Mutations in a minibinder designed against corrinoid adenosyltransferase

The starting design is a 92-residue minibinder that rests helix 3, helix 4 and a loop against a largely helical face of corrinoid adenosyltransferase.

Target sequence: MVRLNKIYTRTGDAGETGLVDGSRVAKSAPRMAAIGDVDELNSAIGVALTHPLLPPQRDMLGRVQNELFDLGADFATPGPDYQPSEMALRMIPAQVERLEREIDKMNERLEPLRSFILPGGSPAAAAIHLARAICRRAERSAVAANAEAGLNPVGMAYINRLSDHLFVLSRYVNIAGAGDILWKPGATRGD

Starting design: MRKLTQDDIEELIEEEDEEALDEIFELLEKLASEFNAGSIKYLRKELEKLYEDDDDDDDDDDDDERREKKKDIAFWIDILLDDNDIEIYIED

The predicted pose of the binder on its target:
Amino acid sequence: MVRLNKIYTRTGDAGETGLVDGSRVAKSAPRMAAIGDVDELNSAIGVALTHPLLPPQRDMLGRVQNELFDLGADFATPGPDYQPSEMALRMIPAQVERLEREIDKMNERLEPLRSFILPGGSPAAAAIHLARAICRRAERSAVAANAEAGLNPVGMAYINRLSDHLFVLSRYVNIAGAGDILWKPGATRGD
Amino acid sequence: MRKLTQDDIEELIEEEDEEALDEIFELLEKLASEFNAGSIKYLRKELEKLYEDDDDDDDDDDDDERREKKKDIAFWIDILLDDNDIEIYIED
């Protein structure tokens, strides 16, 4: 049960913070960078949700936001035991598999790409593309954290897969509009 | 008996099989995650709109848009069934 008796604390003023197991780490630790980047990613998805989206697309991203909160909690729980329990919130394979199935189904509705696309389109699609780029940065931070202290492999798979999911969703959102914007390599170099 | 597919859902929509579609939505309303409640309500409503406008005949642009709408509704129903592990079996 969460109790919000105070909005702030002073225990982090010396540049440290606590992990789920009660241990303390520097706020600058790679694990904390990964958690912070996941939080930023979740916020970027929140920005995308302020733009027009169909209810099924909104519900899908809402589920992802809840799963990103789980991911942050998982990353904040030191290993090496990554088994889910009543005492340890862990990402599970079913969450990754659902992303994979959704990617596959959305891809069946999309035309194959013959070129890279520029990040844009509708306001929602543009915001989803931004979230995708932030997701890729969060993944890099997670890789660094994993190398230093270890992270749940299922969580690592989740963040990797999510960047693909956001890419495909941004394309899917643009189906109703002008479609994807194709990159034209070298088009401004002359000739 | 075989598993209901997205193509089957699309055919049910084309045939205006309201009884079968209502059974599918009732399963979704009963069994799906709370995260899907908005989607289910939206899809029911879009389907109702689609059938209310069916008798306005004209015209070519509208026909393409309606066809894509039917496909989109079937797609999201299929996603919702799959995301919630709901398998529906029908006669061959």
């Amino acid at each position: 049960m969460v109790r919000l008796n105070k909005i702030y604390t002073r225990t982090g003023d010396a540049g440290e913070t606590g992990l789920v197991d009660g241990s303390r780490v520097a706020k600058s630790a790679p694990r904390m960078a990964a958690i912070g980047d996941v939080d930023e990613l979740n916020s970027a998805i929140g920005v995308a949700l302020t733009h027009p989206l169909l209810p099924p697309q909104r519900d899908m991203l809402g589920r992802v936001q809840n799963e990103l909160f789980d991911l942050g909690a998982d990353f904040a729980t030191p290993g090496p035991d990554y088994q889910p329990s009543e005492m340890a919130l862990r990402m599970i394979p079913a969450q990754v598999e659902r992303l994979e199935r959704e990617i596959d189904k959305m891809n069946e509705r999309l035309e194959p790409l013959r070129s890279f696309i520029l990040p844009g389109g509708s306001p929602a699609a543009a915001a989803i593309h931004l979230a995708r780029a932030i997701c890729r940065r969060a993944e890099r931070s997670a890789v660094a954290a994993n190398a230093e202290a270890g992270l749940n492999p299922v969580g690592m798979a989740y963040i990797n897969r999510l960047s693909d999911h956001l890419f495909v969703l941004s394309r899917y959102v643009n189906i109703a509009g002008a479609g994807d914007i194709l990159w034209k390599p070298g088009a401004t170099r002359g000739d | 008996m075989r598993k209901l597919t997205q193509d089957d859902i699309e055919e049910l929509i084309e045939e205006e099989d309201e009884e079968a579609l209502d059974e599918i939505f009732e399963l979704l309303e009963k069994l799906a995650s709370e995260f899907n409640a908005g989607s289910i309500k939206y899809l029911r409503k879009e389907l109702e709109k689609l059938y209310e406008d069916d008798d306005d005949d004209d015209d070519d642009d509208d026909d393409d848009e309606r066809r894509e709408k039917k496909k989109d509704i079937a797609f999201w129903i299929d996603i919702l069934l799959d995301d919630n592990d709901i398998e529906i079996y029908i006669e061959d």

The binder's Tyr42 and Trp76 cover a mostly nonpolar patch around target Pro56, and its Ser39 hydrogen-bonds to target Asp59. Acidic side chains along helix 4 pair with target Arg63, Arg101, Lys105 and Arg109. All binding outcomes here are computed from predicted structures, and nothing is measured. Each mutant is compared with its parent, the best design up to that point.

1. The first mutant combines Gln6 to Trp, Tyr42 to Thr and Asp72 to Glu. In the parent, Gln6 grazes target Arg109, Tyr42 lies on target Pro55 and Pro56, and Asp72 bonds to target Arg109 and Tyr172. Following these mutations, predicted binding is greatly reduced. No reliable pose emerges. Removing the ring from the prolines is one plausible cause, but the three effects cannot be separated.

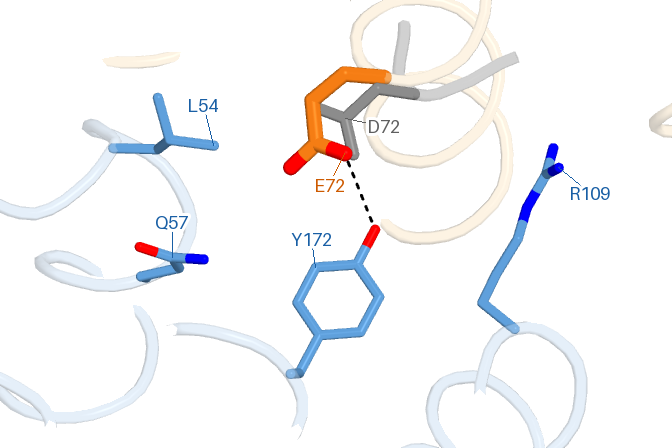
Asp72 to Glu near target Arg109 and Tyr172, with the old side chain gray, the new one orange and target residues blue. Dashes in these pictures mark polar contacts in a single prediction; the text goes by what most predictions agree on, which may be fewer bonds.

2. The mutations are Phe35 to Gln, Asp78 to Glu and Asp83 to Phe. Phe35 rests on target Arg63 and Asn66, while Asp78 and Asp83 form salt bridges to target Lys105 and Arg63, respectively. Predicted binding stays about where it was, so the parent is kept. Glu78 retains the bridge, Phe83 lies against Arg63, and Gln35 only brushes target Asp59. Removing a negative charge beside target Glu102 may offset the lost contacts.

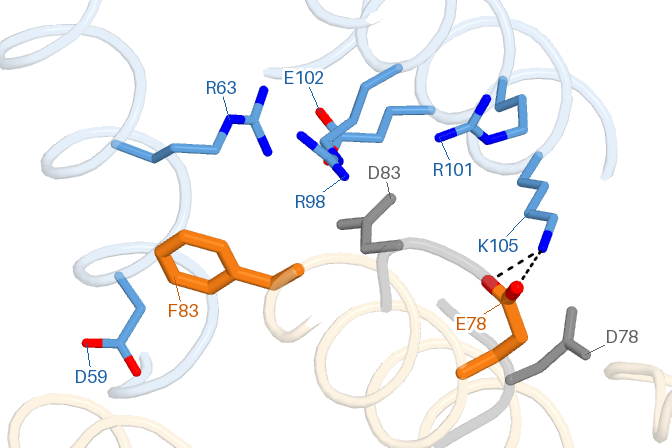
Asp83 to Phe and Asp78 to Glu, with target Arg63, Glu102 and Lys105.

3. This mutant carries Asn36 to Asp, Leu43 to Ala and Asp82 to Glu. Asn36 and Leu43 make only glancing contacts, whereas Asp82 forms a salt bridge with target Arg101. Per the model, the set probably leaves affinity much the same, and it is not adopted. The binder loses its bridges from positions 82 and 83, but Asp36 gains one to target Arg98, which may compensate.

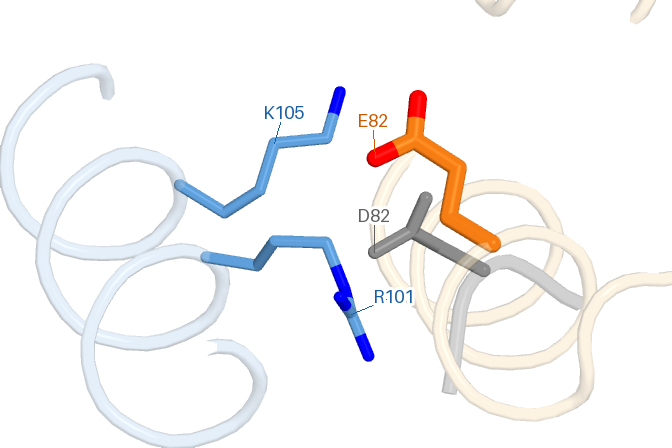
Asp82 to Glu beside target Arg101 and Lys105.

4. Trp76 to Gln is combined with Asp82 to Thr and Asp83 to Glu. Trp76 spans target Pro56, Gln57, Met60 and Tyr172, and the aspartates pair with target Arg101 and Arg63. After these changes, predicted binding is sharply reduced. The model cannot place the binder with confidence. Glutamine lacks the broad nonpolar face of tryptophan, a likely contributor, although the other mutations may share the cost.

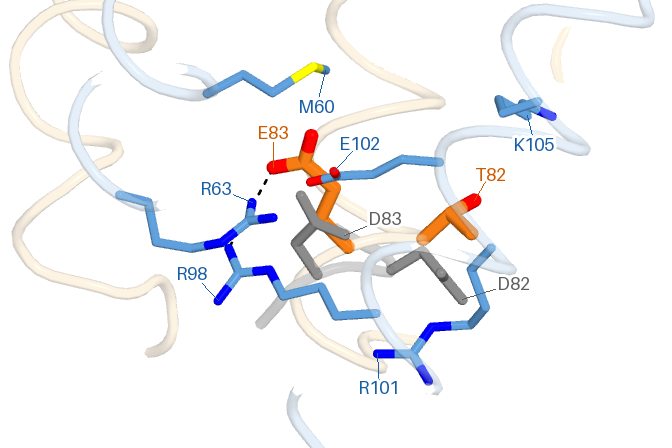
Asp83 to Glu and Asp82 to Thr, with target Arg63, Arg101 and Lys105.

5. The mutations are Asp72 to Asn, Phe75 to Val and Ile79 to Val. Asp72 pairs with target Arg109, Phe75 touches target Lys105, Met106, Arg109 and Tyr172, and Ile79 meets target Lys105. The predicted result is that binding goes down. Neutral Asn72 keeps its hydrogen bond to target Tyr172 but gives up the salt bridge. Val75 reaches only Arg109 and Tyr172, and Val79 still meets Lys105. The missing charge pair is a reasonable suspect, though it is not tested alone.

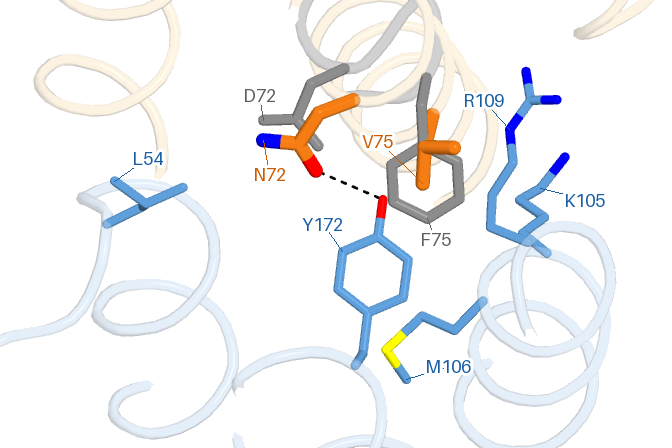
Phe75 to Val and Asp72 to Asn, with target Lys105, Met106, Arg109 and Tyr172.

6. This mutant has Ala37 to Met, Tyr42 to Val and Lys71 to Tyr. Ala37 makes no lasting contact, Tyr42 covers target Pro55 and Pro56, and Lys71 skims target Arg109. Per the model, these mutations probably lower affinity by a wide margin. No dependable pose is found. As in mutant 1, a small side chain replaces the ring at position 42, which suggests, without proving, that the prolines need broader cover.

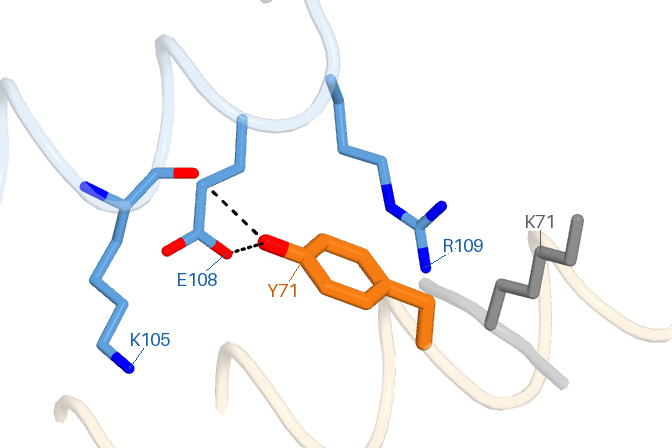
Lys71 to Tyr near target Lys105, Glu108 and Arg109.

7. Leu47 to Val shortens a helix 3 residue that has no stable contact with the target. Following this mutation, predicted binding is essentially unaltered, and the parent stands. Val47 also stays clear of the target, and the scattered gains and losses of contact elsewhere appear to cancel.

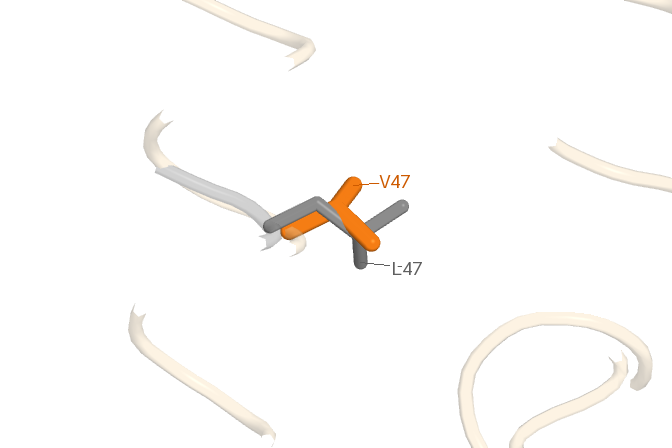
Leu47 to Val, with no target residue near enough to be drawn.

8. The mutations are Tyr42 to Phe, Phe75 to His and Asp78 to Glu. Tyr42 sits on the target prolines, Phe75 lies between target Lys105 and Tyr172, and Asp78 pairs with that lysine. In the prediction, binding goes down steeply. The mutant has no trustworthy pose, so contacts offer no explanation. Changes that look conservative one by one can evidently be costly together.

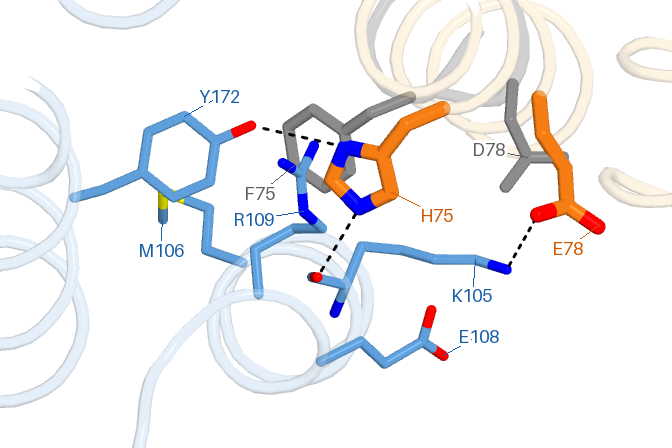
Phe75 to His and Asp78 to Glu, with target Lys105, Met106, Arg109 and Tyr172.

9. Leu80 to Val trims a helix 4 residue that makes no persistent contact with the target. Per the model, it probably boosts affinity, and this mutant becomes the parent. Val80 does not engage the target either. The binder's Gly38 gains a backbone hydrogen bond to target Asp59, while its Asp72 loses the bond to target Tyr172. The effect seems indirect, perhaps a small change in how the helices settle.

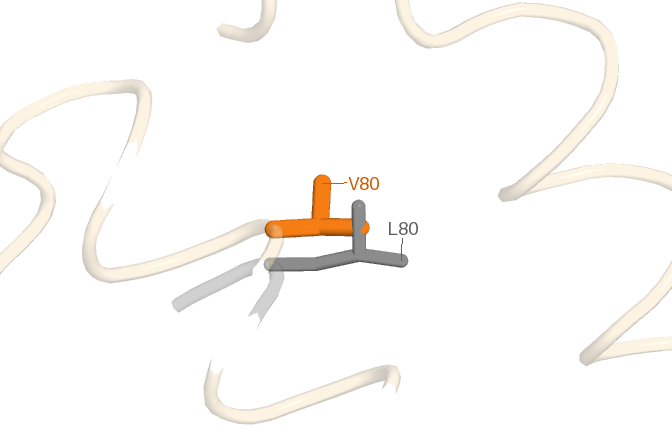
Leu80 to Val, with no target residue close enough to appear.

10. Trp76 to Phe shrinks the ring that touches target Pro56, Gln57, Met60 and Tyr172. With this mutation, predicted binding is strongly reduced. Phe76 no longer reaches Met60, and the binder's Gly38 and Ser39 lose their backbone hydrogen bonds to target Asp59. This single change suggests that being aromatic is not enough, and that the site needs the full size of tryptophan.

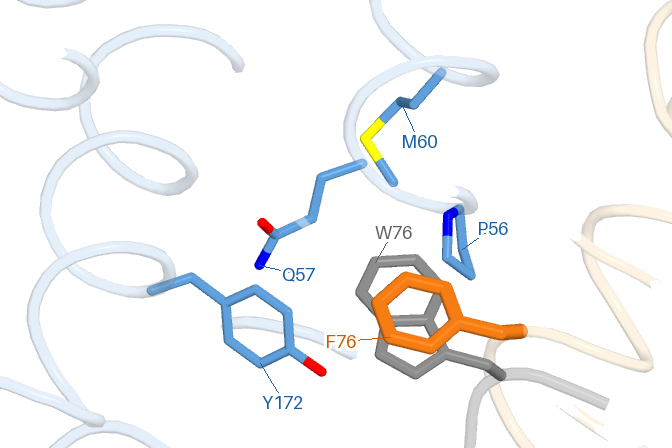
Trp76 to Phe among target Pro56, Gln57, Met60 and Tyr172.

11. This mutant combines Gln6 to Thr, Tyr42 to Trp and Asp83 to Gln. Gln6 now has no regular contact, Tyr42 covers the target prolines, and Asp83 bonds to target Arg63 and Arg98 while lying near target Glu102. The computed effect is that binding goes down. Trp42 extends to target Leu54, and Gln83 hydrogen-bonds to Glu102. However, the Arg63 salt bridge and both backbone bonds to target Asp59 disappear, which may outweigh those gains.

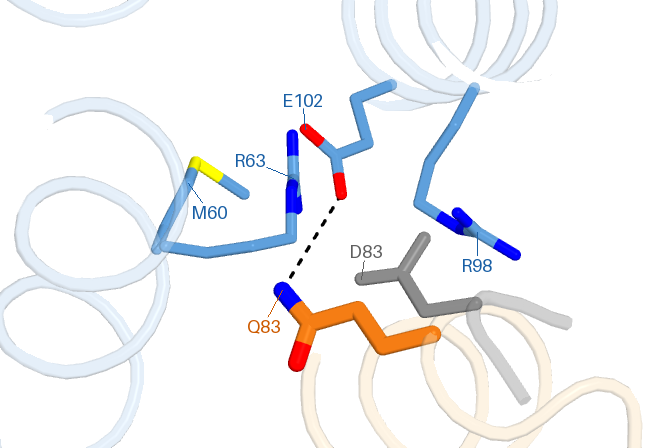
Asp83 to Gln, with target Arg63, Arg98 and Glu102.

12. Glu68 to Gly removes a side chain that forms a salt bridge with target Arg109. Per the model, this probably lowers affinity severely. Gly68 hardly meets the arginine, and the binder's distant Phe35 slips off target Arg63 and Asn66. The lost charge pair is a likely cause, and flexible glycine may also loosen helix 4.

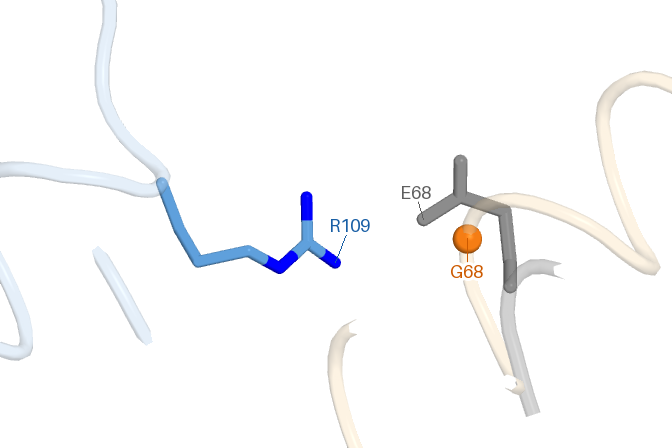
Glu68 to Gly beside target Arg109.

13. The mutations are Tyr42 to Trp, Trp76 to Phe and Asp83 to Gln. The two original rings share target Pro56, Trp76 also reaches target Met60, and Asp83 pairs with target Arg63. Following these changes, predicted binding is greatly reduced. Both new rings touch target Leu54, but the Met60 contact, the Arg63 bridge and the backbone bonds to target Asp59 are gone. A larger ring at position 42 apparently cannot make up for a smaller one at 76.

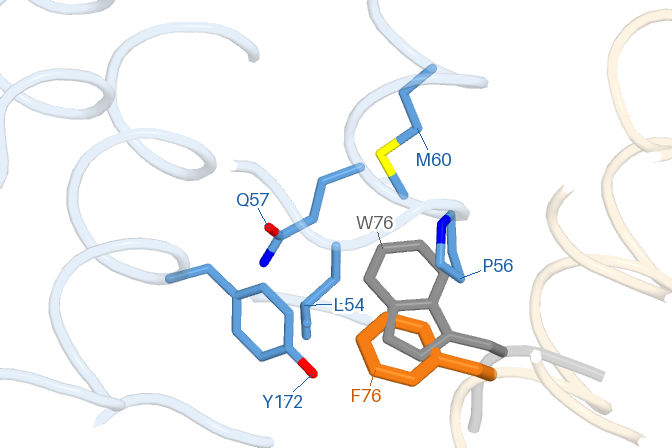
Trp76 to Phe, with target Leu54, Pro56, Met60 and Tyr172.

14. This mutant carries Asp72 to Trp, Phe75 to Asp and Asp83 to Gln. The aspartates pair with target Arg109 and Arg63, and Phe75 contacts target Met106, Tyr172 and their neighbors. Modelled binding goes down sharply. No convincing pose remains. Removing two salt bridges while placing a charge on a partly nonpolar surface could account for this.

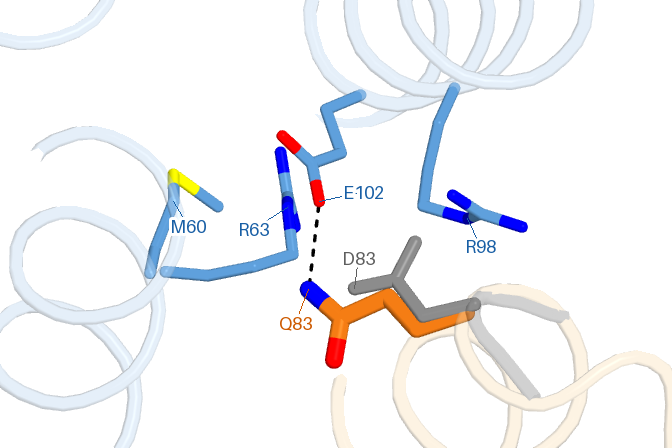
Asp83 to Gln near target Met60, Arg63, Arg98 and Glu102.

15. Phe35 to Trp enlarges the loop residue lying against target Gly62, Arg63 and Asn66. Per the model, it probably lowers affinity. Trp35 touches the same residues, while the binder's Gly38 loses its bond to target Asp59. The added bulk seems to find no new partner and may nudge the start of helix 3.

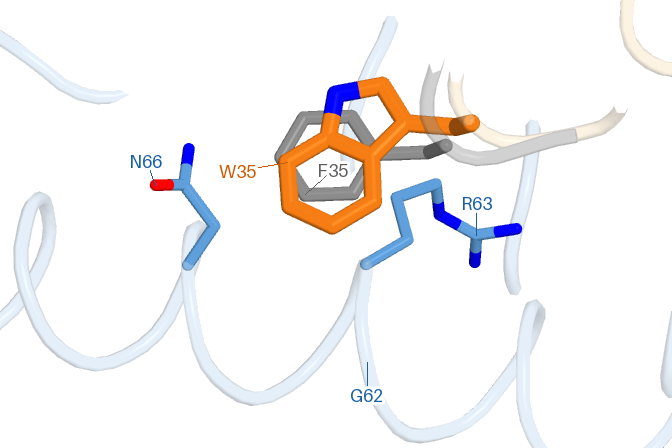
Phe35 to Trp against target Gly62, Arg63 and Asn66.

16. The mutations are Phe35 to Asn, Tyr42 to Phe and Asp83 to Asn. Phe35 and Asp83 both engage target Arg63, and Tyr42 covers the target prolines. After these mutations, predicted binding is reduced. Asn35 leaves the Arg63 surface, Phe42 adds target Leu54, and Asn83 trades the salt bridge for hydrogen bonds to target Arg63 and Glu102. The backbone bonds to target Asp59 are again lost and may contribute.

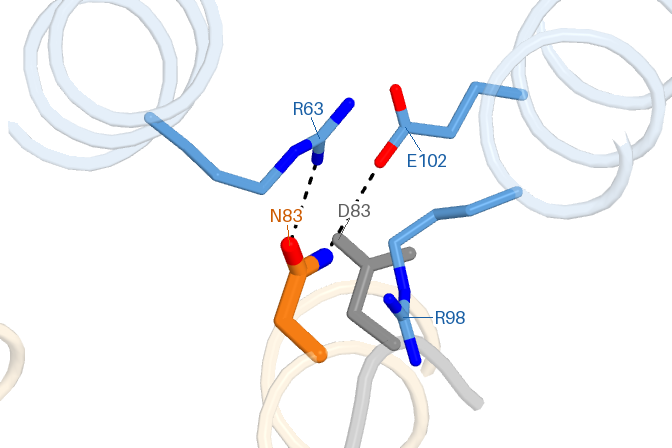
Asp83 to Asn, with target Arg63, Arg98 and Glu102.

17. This mutant combines Phe25 to Met, Tyr42 to Trp and Phe75 to Thr. Phe25 lies outside the interface, Tyr42 meets target Pro55 and Pro56, and Phe75 touches target Lys105, Met106, Arg109 and Tyr172. Predicted binding goes up, and the mutant becomes the parent. Met25 makes no stable contact, Trp42 adds target Leu54, and Thr75 keeps only Arg109 and Tyr172. The binder's Asp72 and Trp76 both gain hydrogen bonds to that tyrosine, perhaps because threonine leaves them room. No single mutation can take the credit, since Trp42 and a small residue at 75 each also occur in poorer mutants.

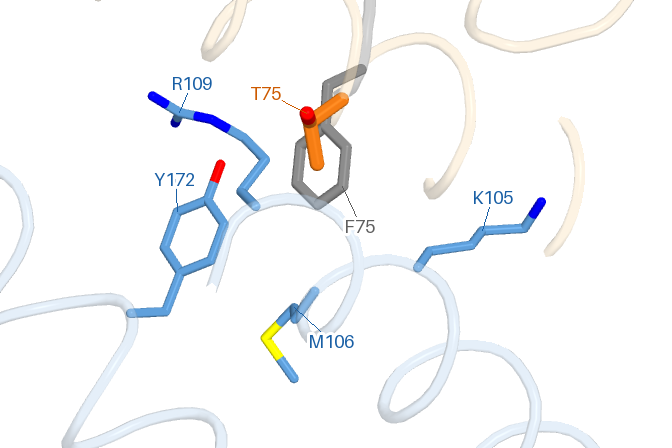
Phe75 to Thr, with target Lys105, Met106, Arg109 and Tyr172.

18. Asp78 to Glu lengthens a side chain that lies against target Lys105 and forms a salt bridge with it. Per the model, this probably lowers affinity, so the parent is retained. Glu78 keeps the bridge, but the binder's Asp82 loses its bridge to target Arg101, and its Thr75 leaves target Arg109. The extra length may displace these neighbors, a cost possibly masked in mutant 2.

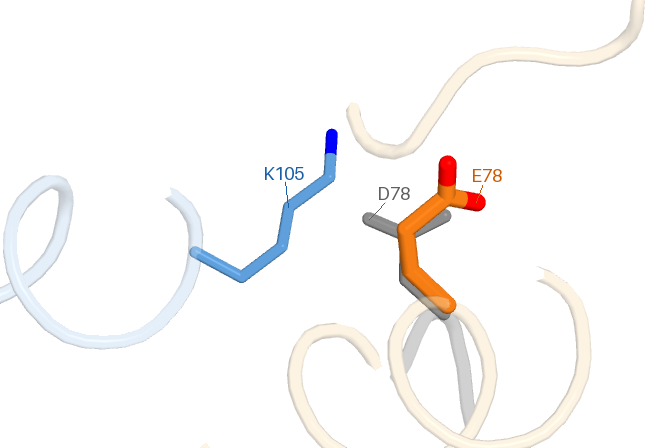
Asp78 to Glu beside target Lys105.

The best design is mutant 17, which carries Phe25 to Met, Tyr42 to Trp, Phe75 to Thr and Leu80 to Val. Its interface is modelled with confidence, and its predicted binding is far better than that of the starting design.

Final design: MRKLTQDDIEELIEEEDEEALDEIMELLEKLASEFNAGSIKWLRKELEKLYEDDDDDDDDDDDDERREKKKDIATWIDIVLDDNDIEIYIED

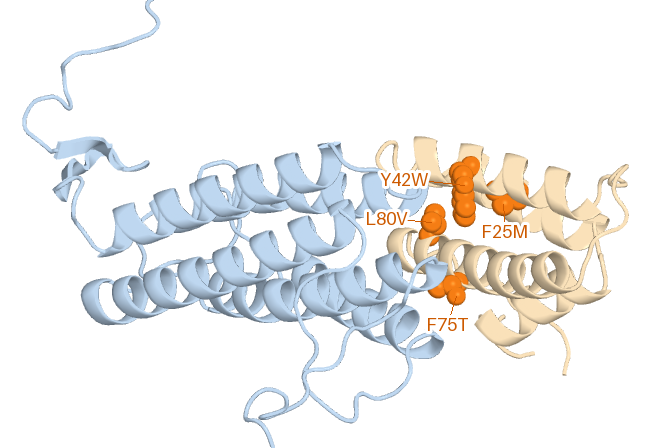
The final complex, with the target pale blue, the binder pale orange and the side chains that differ from the start as orange spheres.

For this target, the predictions favor large aromatic side chains over the patch formed by its Leu54, Pro55, Pro56, Met60 and Tyr172. Binder position 76 wants tryptophan, with even phenylalanine predicted to bind far more weakly. Position 42 appears to need a ring, and tryptophan serves in the best combination. Phenylalanine is preferred to tryptophan at 35. Threonine can serve at 75, whereas the mutants with histidine or aspartate there have no reliable pose.

The predictions also favor acidic residues along helix 4: Glu68 and Asp72 for target Arg109, Asp78 for target Lys105, Asp82 for target Arg101 and Asp83 for target Arg63. Single mutations support Glu68 and Asp78 directly, while the bridges from 82 and 83 can be traded for other contacts. Backbone bonds from the binder's Gly38 and Ser39 to target Asp59 accompany both improvements, and valine at 80 appears to help indirectly. The changes to avoid are shrinking Trp76, putting a small residue at 42, replacing Glu68 with glycine, and adding bulk at 35 or length at 78.